Side-chain changes in a minibinder against a DUF357 domain-containing protein

The target was a DUF357 domain-containing protein from unclassified Candidatus Micrarchaeota, or possibly one domain of it: MFMVGEKERVEIDIKKFHESMEGLPIGEREKLAVLTAKKYCSDAEYFLKKGEIFTAFGSIAYAHGLLDAIVKYKD

The starting design was a 93-residue minibinder: GPEEAVELFLEFVEAFLFYLKSNGGYSLEFILEMLQRMREVVVNALNGNPSEEAKHMPGAREAKKLSPEERKEVERRQIEILDEAIAAVKAEQ

The predicted pose of the binder on its target:
Amino acid sequence: MFMVGEKERVEIDIKKFHESMEGLPIGEREKLAVLTAKKYCSDAEYFLKKGEIFTAFGSIAYAHGLLDAIVKYKD
Amino acid sequence: GPEEAVELFLEFVEAFLFYLKSNGGYSLEFILEMLQRMREVVVNALNGNPSEEAKHMPGAREAKKLSPEERKEVERRQIEILDEAIAAVKAEQ
């Protein structure tokens, strides 16, 4: 069962993803992983517009997970 | 290859769980429900009823290149990954 208000959580997570990307220097080794993360953020936006909140949430959570791994291992 | 599709799905589940557990405010019940719904999507695909959601899951693009038999094997392994994750979340409750 998916709760009312999860659409807002997805929207917040999408906004956070874009904010995180603004300040992130990206090297050649991270380039493919970053493109993948951006693709899943776009999927989240797509599914959110279609009203598929569960799928949108999974997509943006994955995008964030990839980004967090990139940031963790840059140093 | 089928190993690539399975590896991408495993990476997805691990990243998904890491994010939800790291951000707080998500109960184990919510995380479990998300895993169970994800499992339902994969089971439906295995039974010949793939949804639009299934087509967008990590590894789906790679799985399109596979024979129907190889694709079913990927789906069975995806269910195993989700069952292990579900069991791990339940053990934390």

The site was largely helical, with the target's small Gly58, Ala61 and Gly65 lying among its aromatic Phe54, Phe57 and Tyr62. Binder helix 1 covered the small residues, helix 2 met target Phe54 and Phe57, and helix 3 reached target Phe47 and Thr55. All structures and shifts in binding were computed, not measured. Every change was made to the binder, and each trial was built on and compared with the best design so far.

Trial 1 made p.Glu52Asp in helix 3, and predicted binding was unchanged. Like the glutamate, the shorter aspartate hydrogen-bonded to target Tyr46, lay against Phe47 and formed a salt bridge with Lys50, suggesting that either acid could reach these partners. The change was not kept.

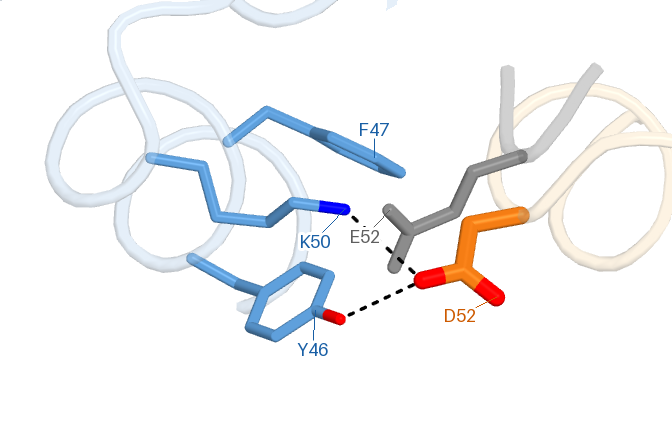
The p.Glu52Asp change, with the old side chain gray, the new one orange, and target Tyr46, Phe47 and Lys50 blue. The close-ups each come from a single predicted structure, whose polar contacts are dashed; the text goes by what most predictions agree on, which may be fewer bonds.

Trial 2 combined p.Phe12Trp in helix 1 with p.Glu33His in helix 2, and computed binding went down. The phenylalanine had rested on target Tyr62, while the glutamate had only grazed target Met1 and Phe2. The variant could not be placed reliably and was dropped. The larger tryptophan may have crowded the interface, but neither change was tested alone.

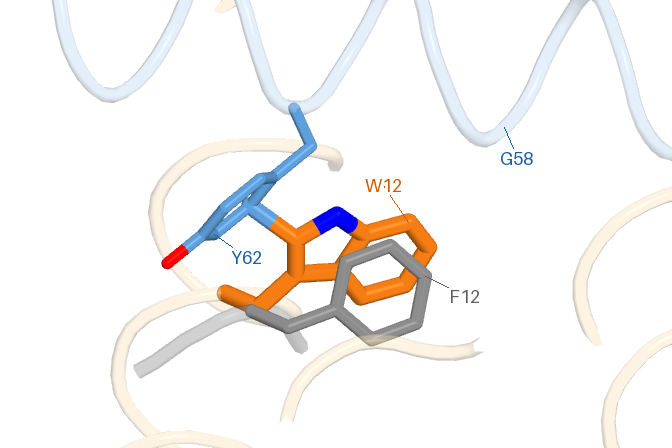
The p.Phe12Trp change beside target Gly58 and Tyr62.

In trial 3, p.Glu33Gln scored about level with the starting design. Glancing contact with target Met1 and Phe2 gave way to an equally faint one with Phe54, so the charge at this position appeared to matter little. Glutamate was retained.

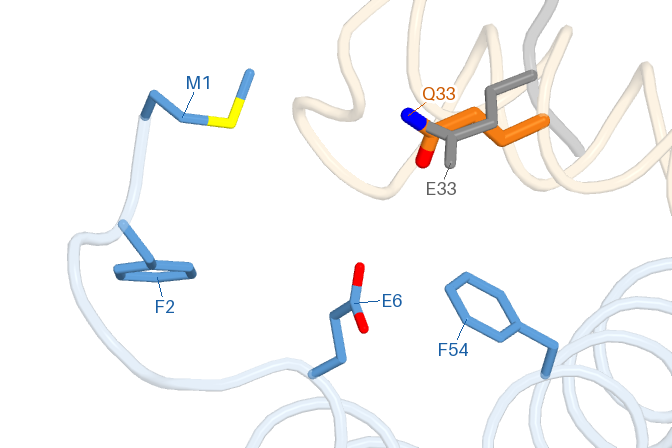
The p.Glu33Gln change with target Met1, Phe2, Glu6 and Phe54.

Trial 4 paired p.Phe12Ile with p.Leu20Trp in helix 1, and the variant was predicted to bind worse. The original side chains had leaned on target Tyr62 and Phe57, respectively. Losing a ring at one position or adding bulk at the other could have spoiled the fit, although no dependable model emerged to show this. Both changes were discarded.

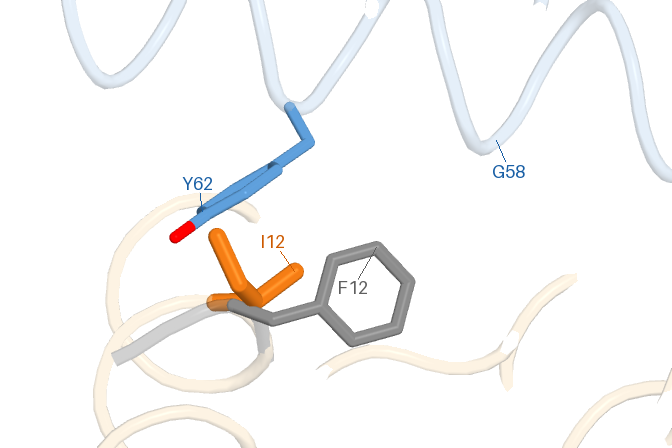
The p.Phe12Ile change, laid onto the earlier design's pose, with target Gly58 and Tyr62.

Trial 5 introduced p.Glu53Asp and p.His56Asn in helix 3, and predicted binding was improved. Binder Glu53 had touched target Thr55 while sitting near the like-charged target Glu52. The aspartate hydrogen-bonded to Thr55 without that close approach. Binder Asn56 kept the histidine's contact with target Phe47 and added Thr55. Less repulsion and better polar pairing were plausible causes, though the credit could not be divided. Both changes were carried forward.

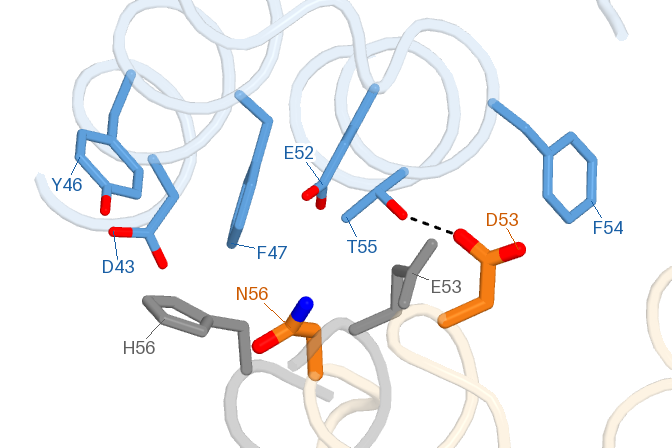
The p.His56Asn and p.Glu53Asp changes with target Asp43, Tyr46, Phe47, Glu52, Phe54 and Thr55.

With p.Phe18His and p.Leu20Phe in helix 1, trial 6 scored far below the best design so far. Binder Phe18 had covered target Asp68 and Ala69, and binder Leu20 had met target Phe57. A more polar ring at 18 or a bulkier group at 20 may have disturbed this packing, but the variant's placement was uncertain. Neither change was kept.

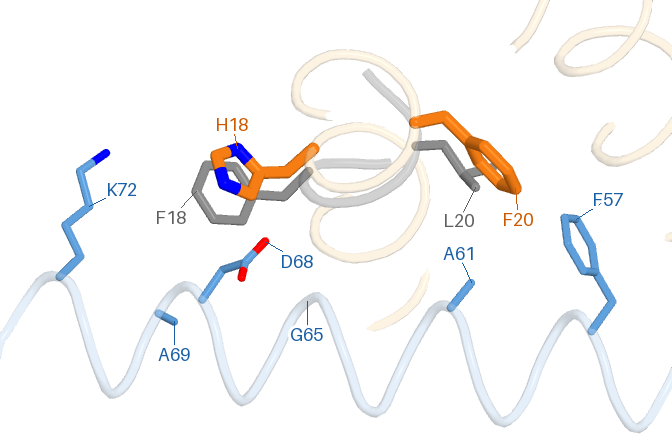
The p.Phe18His and p.Leu20Phe changes with target Phe57, Ala61, Gly65, Asp68, Ala69 and Lys72.

Trial 7 made p.Asn23Tyr in helix 1 and p.Asp53Asn in helix 3, and computed binding fell sharply. The replaced residues had hydrogen-bonded to target Asp68 and Thr55, respectively. Such bonds depend on reach and orientation, so either could have been disrupted. The pair gave no trustworthy complex and was set aside.

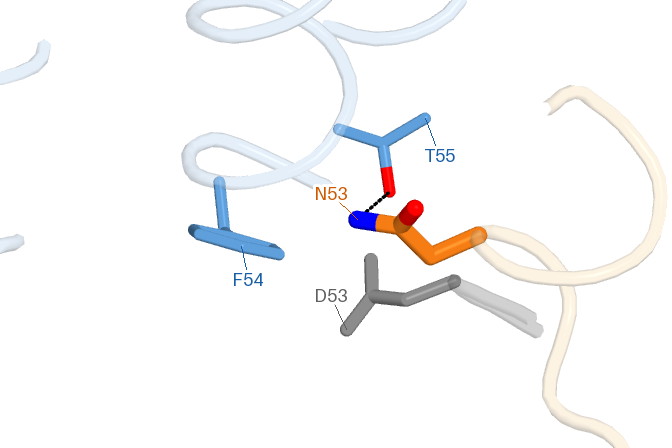
The p.Asp53Asn change beside target Phe54 and Thr55.

In trial 8, p.Lys21Arg in helix 1 greatly reduced predicted binding. The lysine had made no stable contact with the target, and the arginine variant had no well-defined position on it. The contacts did not explain this result, and lysine stayed.

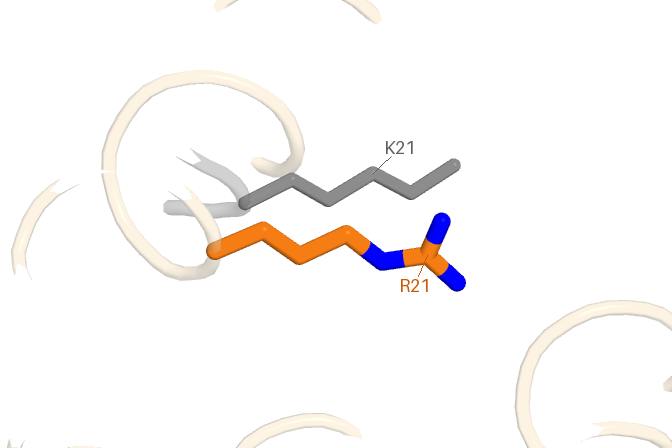
The p.Lys21Arg change, with no target residue close enough to be drawn.

Trial 9 tested p.Tyr19Ser in helix 1, and the variant was predicted to bind much more weakly. The tyrosine had hydrogen-bonded to target Asp13 and nestled against Asp13, Ala61 and His64. Serine also has a hydroxyl but lacks the ring's reach and surface, which probably accounted for the loss. Its own contacts could not be established, and the change was rejected.

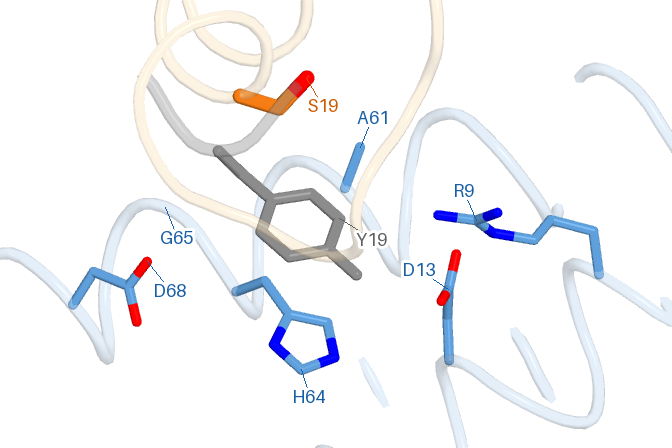
The p.Tyr19Ser change with target Arg9, Asp13, Ala61, His64, Gly65 and Asp68.

Trial 10 tested p.Met34Gln in helix 2, and computed binding went up. Methionine had touched target Phe2, Phe54 and Phe57, whereas the more polar glutamine touched only Phe57. Elsewhere, binder Phe18 gained contact with target Lys72. The local contacts offered no clear reason for the gain. This variant became the best design so far.

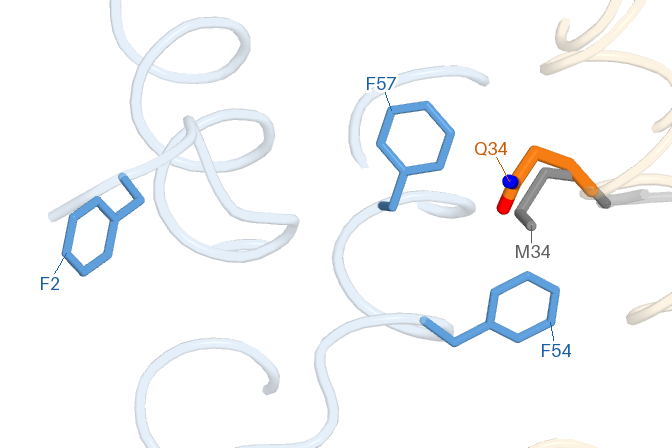
The p.Met34Gln change with target Phe2, Phe54 and Phe57.

Trial 11 combined p.Ala15Leu and p.Phe16Tyr in helix 1, and the variant was predicted to bind more tightly. Leucine preserved the alanine's contacts with target Tyr62 and Gly65 and extended to Leu66. Tyrosine lay over target Phe57, Gly58 and Ala61 as phenylalanine had, while binder Gln34 lost touch with Phe57. Burying more nonpolar surface at position 15 may have helped, although that change was not isolated. Both were carried forward.

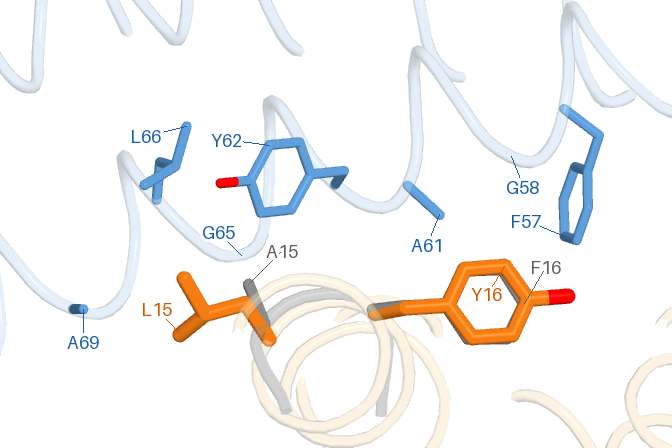
The p.Ala15Leu and p.Phe16Tyr changes with target Phe57, Gly58, Ala61, Tyr62, Gly65, Leu66 and Ala69.

In trial 12, p.Leu20Ile scored far below the best design so far. Isoleucine still met target Phe57, but binder Phe12 lost contact with target Gly58, and binder Asn23 lost a backbone hydrogen bond with target Lys16. Binder Pro58, in a loop, gained contact with target Tyr40 and Tyr62. Branching nearer the backbone may have shifted how helix 1 sat on the site. Leucine was retained.

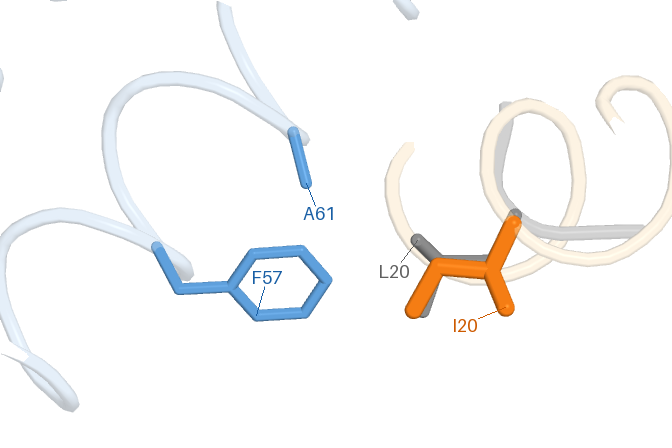
The p.Leu20Ile change beside target Phe57 and Ala61.

Trial 13 joined p.Tyr16Leu to p.Pro58Asn, and predicted binding was greatly reduced. The tyrosine had spanned target Phe57, Gly58 and Ala61, but leucine reached only Ala61. The proline had no persistent contact, and asparagine merely brushed target Tyr40 and Tyr62. Binder Arg61 also approached the like-charged target Lys39, and binder Asn23 lost its bond with target Lys16. A flat ring at 16 probably covered the small target residues better, though the loop change could have contributed. Neither was kept.

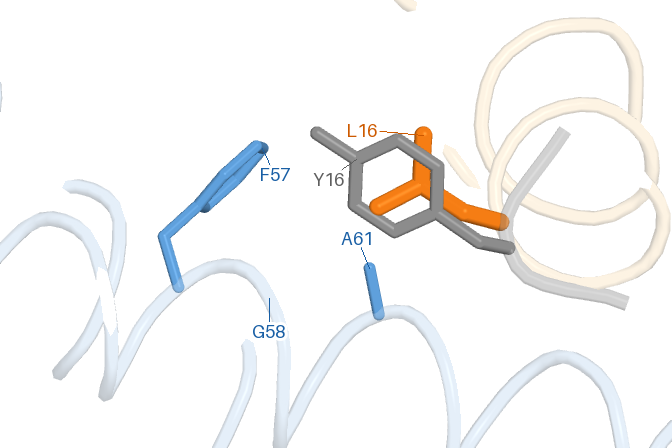
The p.Tyr16Leu change with target Phe57, Gly58 and Ala61.

Trial 14 made p.Leu15Phe and p.Glu52Leu, and computed binding stayed about the same. Phenylalanine kept the contacts with target Tyr62, Gly65 and Leu66 and added Ala69. Binder Glu52 had by now come to lie near the target's own Glu52, and leucine removed that like-charge pairing while scarcely touching it. These apparently helpful differences brought no net gain, and the pair was not adopted.

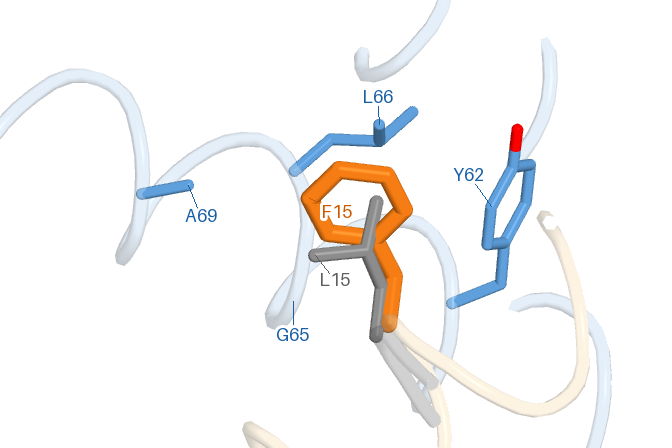
The p.Leu15Phe change with target Tyr62, Gly65, Leu66 and Ala69.

With p.Tyr16Trp and p.Tyr19Arg, the variant in trial 15 was predicted to bind far worse. Binder Tyr16 had covered target Phe57, Gly58 and Ala61, and binder Tyr19 had engaged target Asp13, Ala61 and His64. Tryptophan may have been too large, and arginine, though able in principle to pair with aspartate, lacks an aromatic ring. No reliable arrangement was found to test either idea, and both changes were dropped.

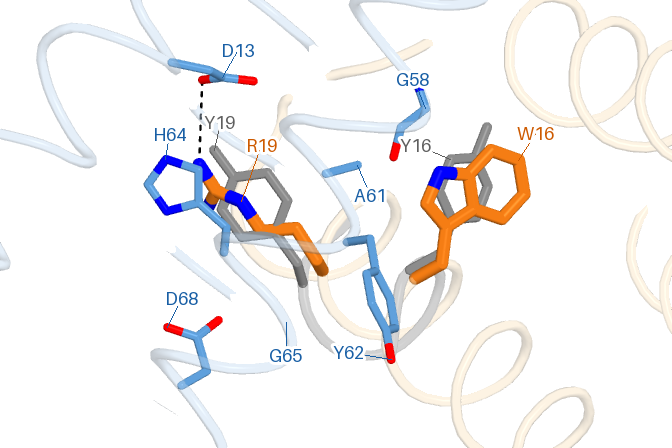
The p.Tyr19Arg and p.Tyr16Trp changes with target Asp13, Gly58, Ala61, Tyr62, His64, Gly65 and Asp68.

Trial 16 paired p.Leu15Val with p.Asn23Met, and predicted binding was reduced. Valine touched the same target residues as leucine. Methionine still lay against target Asp68 but lost the asparagine's hydrogen bond to it, along with the backbone bond to target Lys16. Binder Tyr19 also stopped packing against target Asp13. The missing polar bonds were a plausible cause, although valine's smaller size could also have mattered. The pair was discarded.

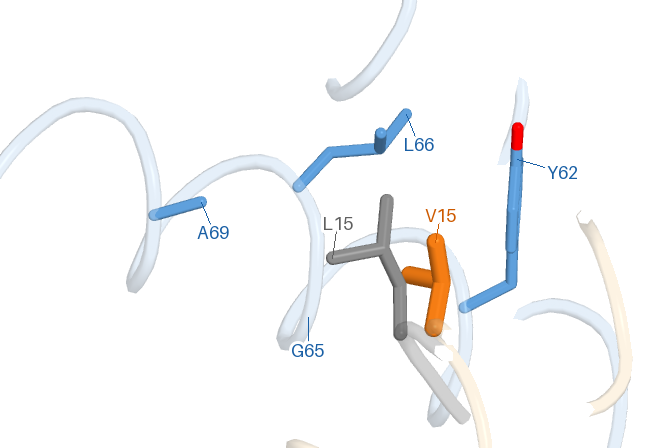
The p.Leu15Val change with target Tyr62, Gly65, Leu66 and Ala69.

The best design overall came from trial 11 and was predicted to bind far better than the start, with a confidently modelled interface. It carried p.Ala15Leu, p.Phe16Tyr, p.Met34Gln, p.Glu53Asp and p.His56Asn: GPEEAVELFLEFVELYLFYLKSNGGYSLEFILEQLQRMREVVVNALNGNPSEDAKNMPGAREAKKLSPEERKEVERRQIEILDEAIAAVKAEQ

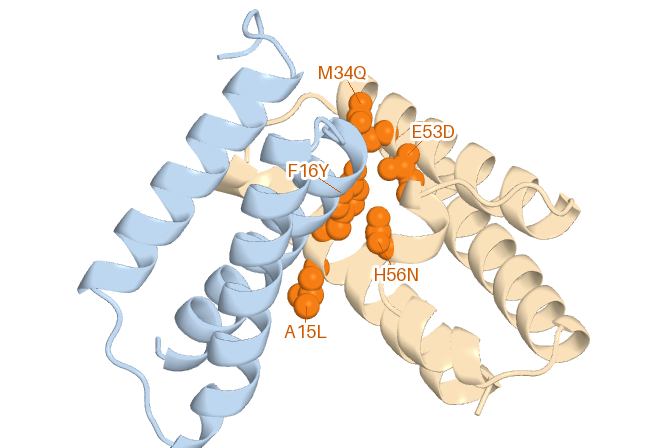
The whole final complex, with the target pale blue, the binder pale orange and the side chains that differ from the start as orange spheres.

The predictions favored an interface carried by binder helix 1. It had phenylalanine at 12 against target Tyr62, leucine or perhaps phenylalanine at 15 reaching target Leu66, tyrosine or phenylalanine at 16 over target Gly58 and Ala61, and phenylalanine at 18 on target Asp68 and Ala69. Single changes gave the clearest support to binder Tyr19, which both packed and hydrogen-bonded, and to binder Leu20 against target Phe57. Around this core, the favored residues were polar: binder Asn23 bonding to target Asp68, binder Asp53 and Asn56 together beside target Thr55, and glutamine at 34.

The predictions argued against serine at 19 and against even the conservative isoleucine at 20 or arginine at 21. Less directly, because the evidence came from paired changes, they disfavored adding bulk at 12, 16 or 20, removing the rings at 12 or 16, and replacing the hydrogen-bonding residues at 23 and 53.